Binding a helical surface on a DUF2007 protein

The site on this DUF2007 domain-containing protein from Pseudomonadota mixes aliphatic and aromatic side chains with charged and amide groups, spread over helices and loops. The chemical problem is to cover the greasy parts without cutting polar groups off from water and leaving them unpaired.

The target sequence: MRTVYEASNSIEAHILQGFLMQEGIATQVVGAYLQGGMGELPAQGFVRLLVGEDDYERARAAIARWEAASPLP

The starting design, a helical minibinder of 75 residues: MKEKLKKIISKALEYLKELIGSNKELDELLEDHKKYVIKLFEEEGIDDEESKKEVVELFQKTLINIYLSYKEKNN

The two are predicted to dock like this:
């Protein structure tokens, strides 16, 4: 299992996990602690998404598309 | 309590799959999903506005990505 993404909190991690699983990518969430809602951006993050090595590149590509879906200026 | 958020996220993902299969426009999909997420928070009794806002925003981002991908496959 390899870390594909470091989420800022458990909410982001679980939503992204569901997105990857819908894409057919088995994803595990580790280090999921719900700390207050006013969390600061950590240097390394608190929650990690792990995927199998065979799925790593596919997962990275899916996450990149997911991040790019933000509204354009 | 944390299990409540996981339940909400799971249900919201299930509804998202249903919305992608509909003939609704993106604006309608986003509004329908947002209302459903708000309803889920009310059903679980969670009053945390920051968590609700984050879940709504992240699911809208997810829905936009899937909708655009779905439209490319159809065209």
């Amino acid at each position: 299992m390899r870390t594909v993404y470091e989420a800022s909190n458990s909410i982001e991690a679980h939503i992204l996990q569901g997105f990857l699983m819908q894409e057919g990518i088995a994803t595990q969430v580790v280090g999921a602690y719900l700390q207050g809602g006013m969390g600061e951006l950590p240097a390394q993050g608190f929650v990690r998404l792990l995927v199998g090595e065979d799925d790593y590149e596919r997962a990275r590509a899916a996450i990149a598309r997911w991040e790019a879906a933000s509204p354009l200026p | 309590m944390k299990e409540k958020l996981k339940k909400i996220i799971s249900k919201a993902l299930e509804y998202l799959k249903e919305l992608i299969g509909s003939n609704k426009e993106l604006d309608e999909l986003l509004e329908d999903h947002k209302k459903y997420v708000i309803k889920l928070f009310e059903e679980e009794g969670i009053d945390d506005e920051e968590s609700k806002k984050e879940v709504v925003e992240l699911f809208q981002k997810t829905l936009i990505n899937i909708y655009l991908s779905y439209k490319e496959k159809n065209n």

All structures and effects here come from comparing computed models, and none is measured. Every swap is in the binder, and each mutant is judged against the parent, the best design so far.

We begin with Lys2Ser + Leu5Glu, and predicted binding is stronger. Lys2, in the opening loop, rests against target Leu34, while Leu5 in helix 1 grazes target Ile11. Neither replacement keeps a lasting contact, but binder Met1 settles onto target Ser10, Ile11 and His14, which may explain the gain. The pair is carried forward.

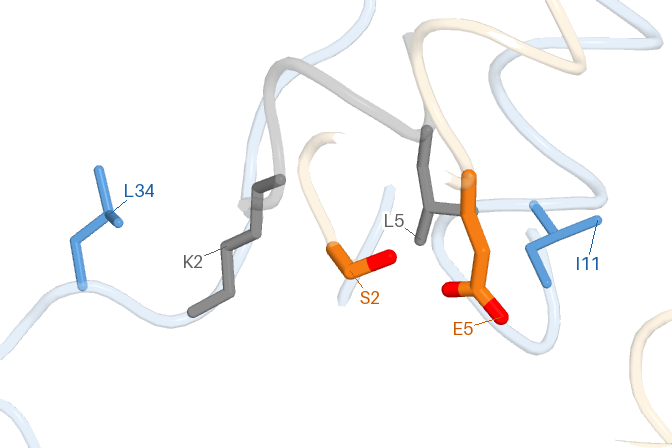
Lys2Ser + Leu5Glu near target Ile11 and Leu34, with old side chains gray, new ones orange and target residues blue. Throughout, dashed lines are the polar contacts of just the one model drawn; the text counts only contacts that most of the models share.

Leu13Glu is predicted to bind more tightly and becomes the parent. In helix 1, the leucine lies against target Gly18, whereas glutamate only brushes it. Elsewhere, binder Lys61 gains a hydrogen bond to the backbone of target Glu67, so the benefit may be indirect.

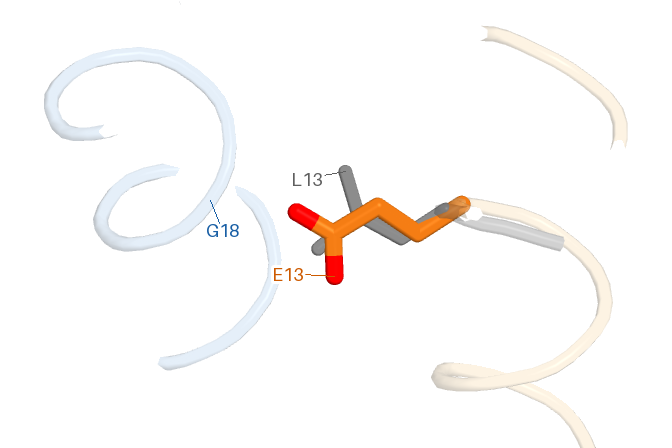
Leu13Glu beside target Gly18.

With Ser51Leu, predicted binding is about the same. The larger side chain in helix 3 covers target Ile11, which serine scarcely reaches, but binder Glu54 and Leu58 lose touch with that residue. One contact seems to be traded for others, and the parent stays.

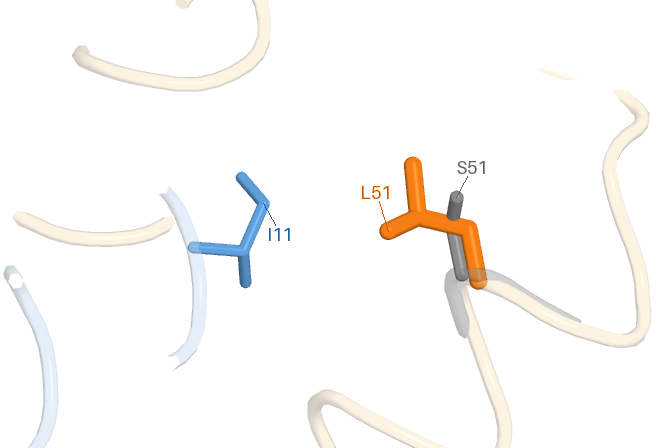
Ser51Leu beside target Ile11.

Asp27Ser + Val55Ile + Thr62Met is predicted to bind more weakly and is dropped. Position 27 in helix 2 stays off the target, and Ile55 adds target Ile11 to valine's contact with Ile15. Met62 still meets target Phe19 but lacks the hydroxyl that bonds to target Trp66, and binder Lys61 loses its bond to target Glu67. These lost hydrogen bonds are a plausible cause, though no swap is isolated.

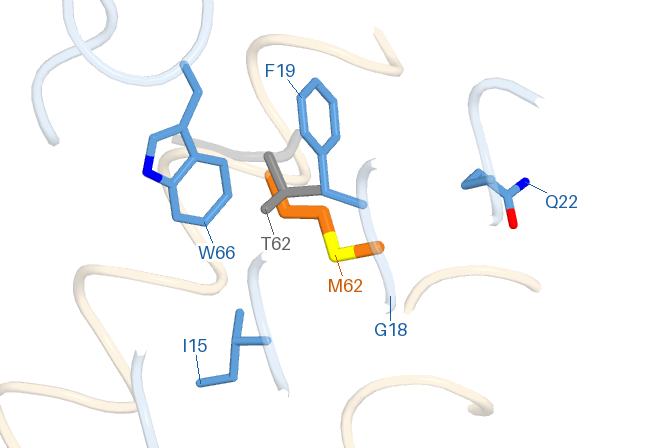
Thr62Met among target Ile15, Gly18, Phe19, Gln22 and Trp66.

For Asp27Met + Ile64Val + Asn65Phe, predicted binding is much weaker. The mutant cannot be placed reliably on the target, so only the old contacts can guide us. Binder Asp27 has no stable partner, Ile64 touches target Ala69, and Asn65 lies against target Phe19 and Arg65, bonding to the latter's backbone. Phenylalanine cannot make that bond, which makes it a suspect without clearing the other swaps. None is kept.

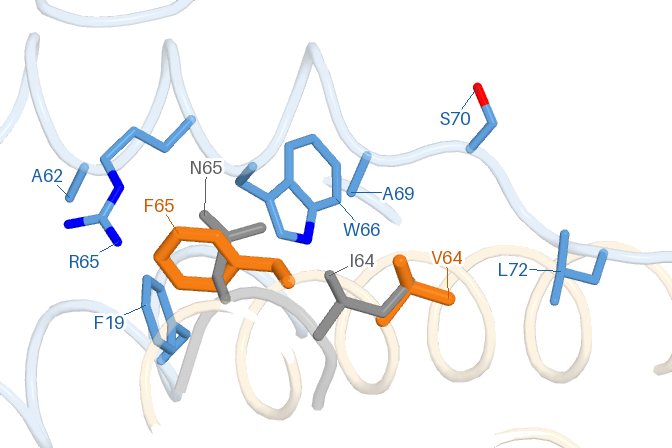
Ile64Val + Asn65Phe with target residues including Phe19, Arg65, Trp66 and Ala69.

Leu58Thr is predicted to bind far more weakly, and leucine stays. From helix 3, Leu58 spans target Ile11, Glu12, Ile15 and Trp66, while the mutant has no dependable bound arrangement. Threonine is shorter, more polar and less suited to a helix, so it probably cannot fill this largely hydrophobic patch.

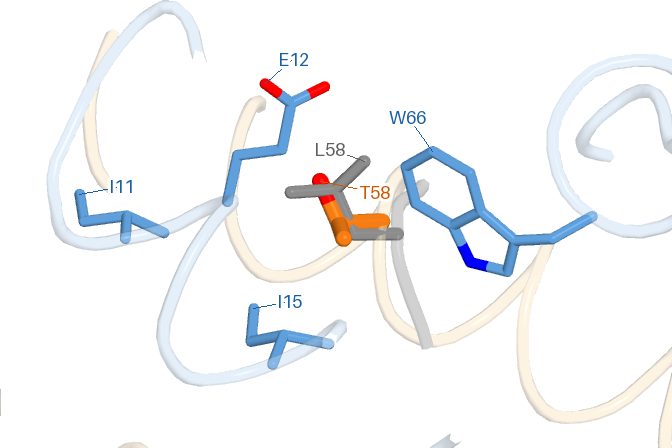
Leu58Thr among target Ile11, Glu12, Ile15 and Trp66.

Asp27Glu + Ile66Leu gives stronger predicted binding, and both swaps enter the parent. The longer Glu27 just reaches target Leu72, and Leu66 keeps isoleucine's contacts with target Phe19 and Gln22. Binder Gln60 gains a hydrogen bond to the backbone of target Leu72, although binder Leu58 slips off target Ile11. The new bond or leucine's different branching may help, but the credit cannot be divided.

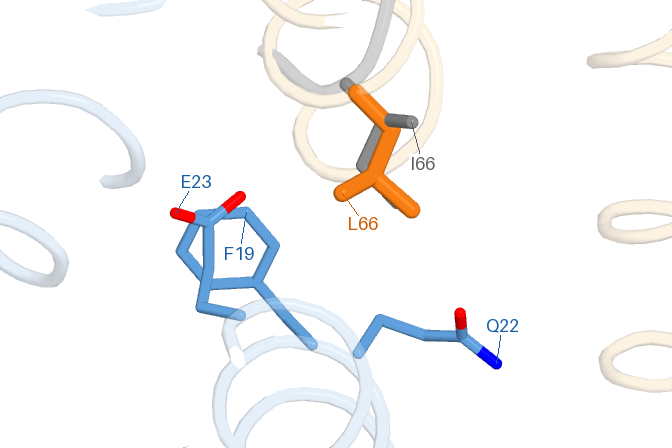
Ile66Leu near target Phe19, Gln22 and Glu23.

Glu3Pro + Glu57Arg leaves predicted binding essentially unchanged and is not kept. Position 3 in helix 1 has no lasting target contact either way, and both side chains at 57 in helix 3 lean on target Pro71. Binder Leu58 regains target Ile11, to no evident benefit.

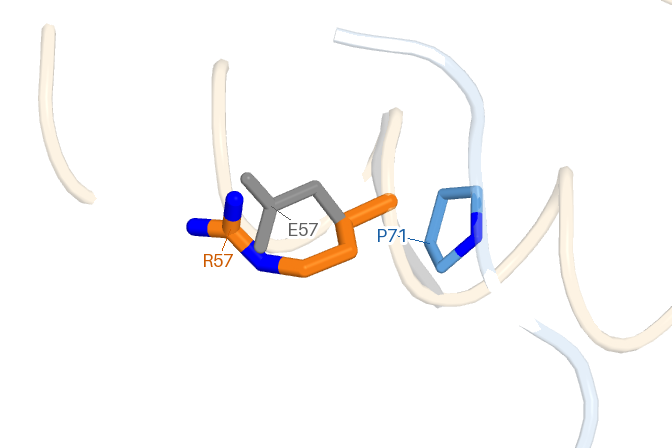
Glu57Arg beside target Pro71.

Glu57Arg alone is predicted to bind about as well as the parent, which stays. The contact with target Pro71 survives the charge reversal, as one might expect if it relies on the side chain's methylene groups. Binder Leu58 picks up target Ile11 while binder Val55 lets go of target Ile15.

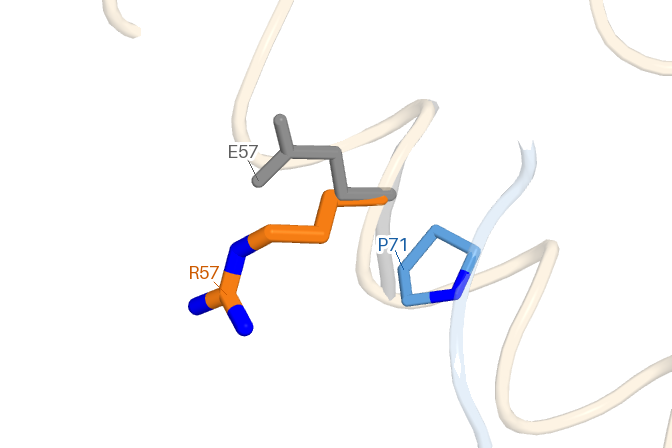
The single swap Glu57Arg with target Pro71.

With Lys61Leu, predicted binding is far weaker, and the swap is discarded. In helix 3, lysine lies along target Trp66 and Ala69 and donates hydrogen bonds to the backbone of target Glu67 and Ala69. Leucine offers hydrocarbon but no side-chain donor, and the mutant finds no convincing position on the target. The site appears to need lysine's reach and its amino group.

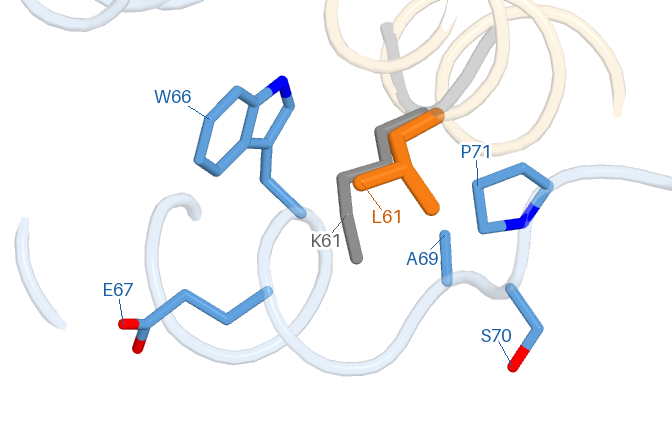
Lys61Leu laid onto the parent's pose, with target Trp66, Glu67, Ala69, Ser70 and Pro71.

Ser51Leu, now made in the current parent, again has little effect on predicted binding. Leucine makes fuller contact with target Ile11, but binder Val55 loses target Ile15. This looks like another even trade, and serine stays.

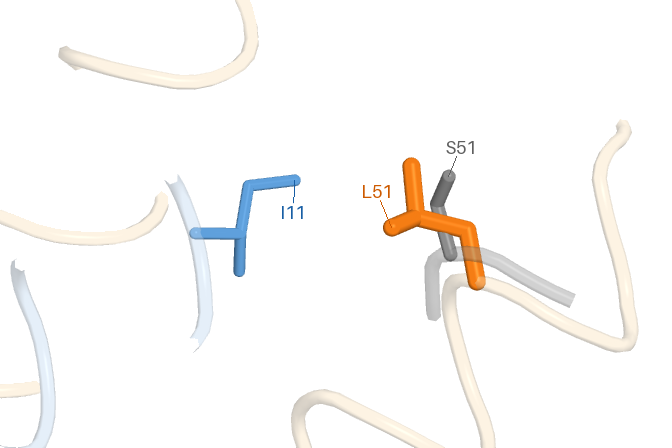
Ser51Leu with target Ile11.

Glu54Met + Glu57Arg is predicted to bind much as the parent does and is set aside. In helix 3, Met54 replaces glutamate's hydrogen bond to target Asn9 with simple packing and still touches target Ile11. Arg57 remains on target Pro71, and binder Ile9 loses target Ile15.

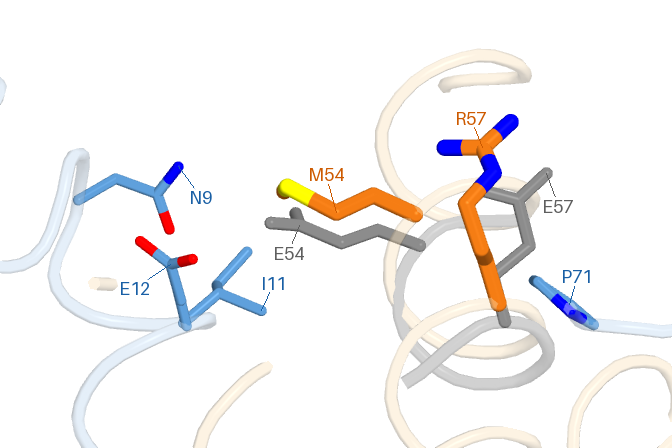
Glu54Met + Glu57Arg with target Asn9, Ile11, Glu12 and Pro71.

For Lys17Asp + Glu54Arg + Phe59Met, predicted binding is weaker, so the parent stands. Asp17 in helix 1 bonds to target Gln22, where lysine only rests against it. Arg54 gives up the bond to target Asn9 and merely skims Ser8, Asn9 and Ile11, while Met59 takes over the ring's contact with target Ile15. Looser packing or the cost of desolvating aspartate could be responsible. Notice that a new hydrogen bond does not guarantee a gain.

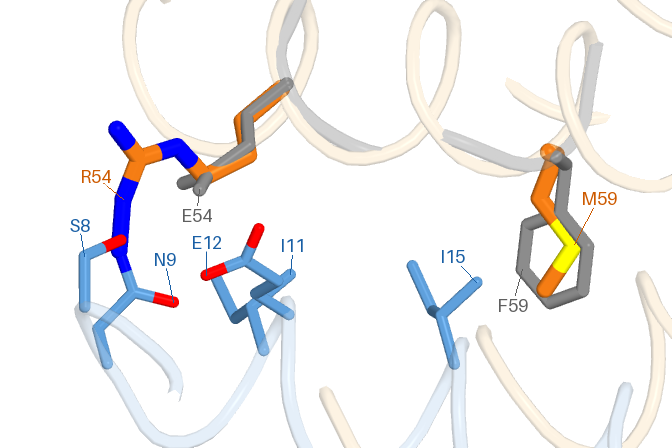
Glu54Arg + Phe59Met with target Ser8, Asn9, Ile11, Glu12 and Ile15.

Glu57Lys makes no appreciable difference to predicted binding and is not adopted. Lysine sits against target Pro71 just as glutamate and arginine do, suggesting that the sign of the charge matters little here.

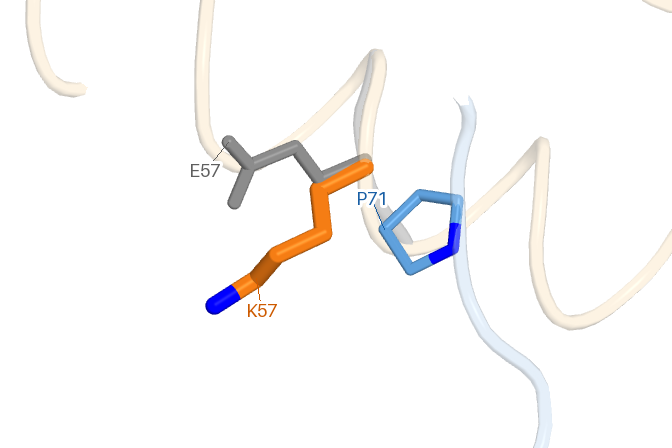
Glu57Lys beside target Pro71.

With Glu54Met alone, predicted binding holds level, and the parent is retained. Methionine lies against target Asn9 and Ile11 without glutamate's hydrogen bond. Either that bond is worth little or the new packing makes up for it.

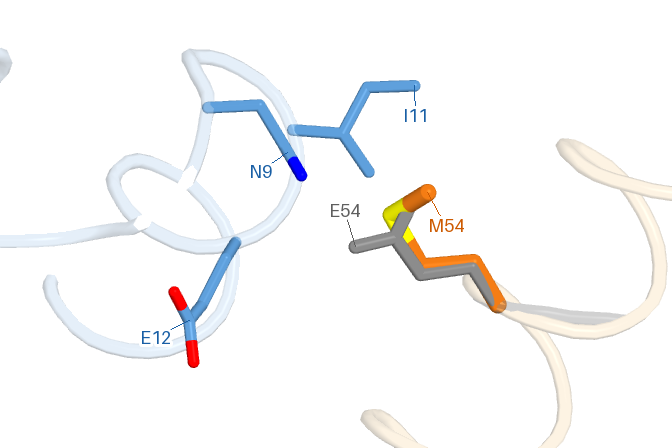
Glu54Met near target Asn9, Ile11 and Glu12.

Ile9Leu + Lys17Leu + Lys52Ala is predicted to bind more tightly and becomes the parent. In helix 1, Leu9 keeps target Ile15 but gives up Ile11, and Leu17 takes lysine's place against target Gln22. Position 52 in helix 3 has no regular partner before or after, and binder Val55 loses target Ile15. The contacts do not explain this gain, although the new residues are all good helix formers.

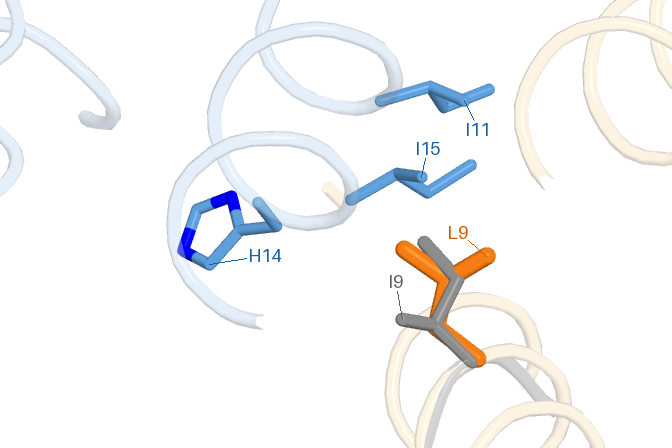
Ile9Leu near target Ile11, His14 and Ile15.

Lys34Arg leaves predicted binding about where it is and is not carried forward. This helix 2 swap preserves the charge, and neither side chain engages the target in any lasting way.

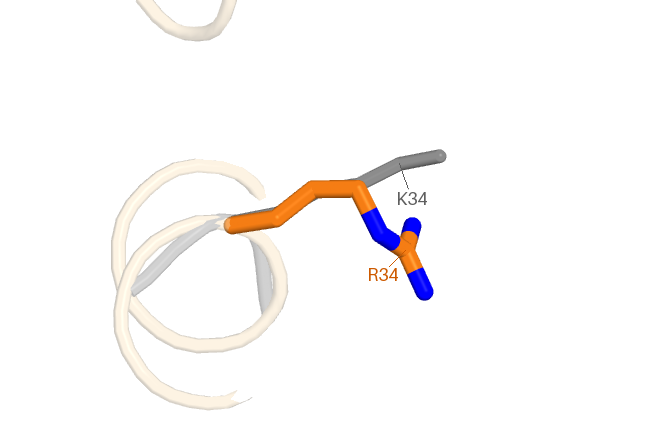
Lys34Arg, with no target residue close enough to be drawn.

With Leu66Tyr, predicted binding is weaker, and leucine stays. Tyrosine still meets target Phe19 and Gln22, but contacts shift elsewhere. Binder Ile64 gains target Ser70 and Pro71, while binder Leu30 loses target Leu72 and binder Glu57 loses target Pro71. The bulky ring may nudge the binder into a poorer fit along that loop.

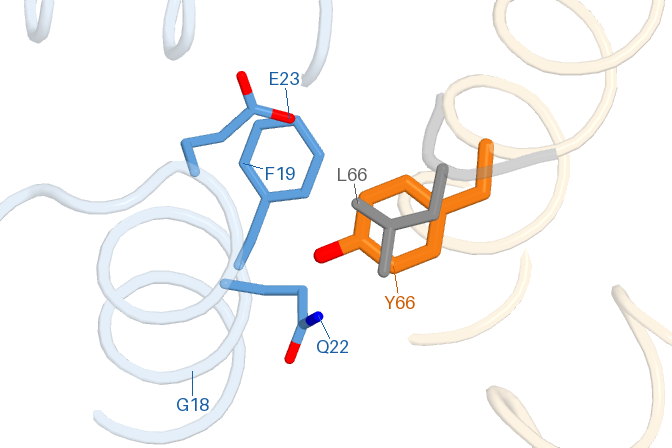
Leu66Tyr among target Gly18, Phe19, Gln22 and Glu23.

The best design overall carries Lys2Ser + Leu5Glu + Ile9Leu + Leu13Glu + Lys17Leu + Asp27Glu + Lys52Ala + Ile66Leu. It is predicted to bind far more tightly than the start, with a confidently modelled interface.

Its sequence: MSEKEKKILSKAEEYLLELIGSNKELEELLEDHKKYVIKLFEEEGIDDEESAKEVVELFQKTLINLYLSYKEKNN

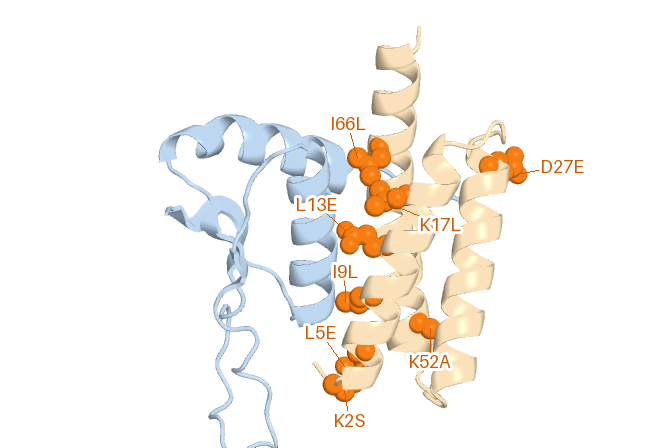
The whole final complex, with the target pale blue, the binder pale orange and side chains that differ from the start as orange spheres.

The predictions favor an interface carried by binder helix 3. The clearest preferences are a leucine-sized hydrophobe at 58, over target Ile15 and Trp66, and a long hydrogen-bond donor at 61, reaching the target backbone at Glu67 and Ala69. Position 66 suits an aliphatic side chain against target Phe19 and Gln22. Small polar residues, Thr62 and Asn65, also appear worth keeping for their hydrogen bonds, though that evidence comes from combined swaps.

Around this core, binder Met1, Leu9, Leu17 and Leu30 supply nonpolar contacts. Position 57 accepts long side chains of either charge, 51 takes serine or leucine, and 54 takes glutamate or methionine. What the predictions disfavor is a short polar residue at 58, a purely hydrocarbon side chain at 61, a bulky ring at 66 and, less certainly, hydrophobic replacements at 62 and 65.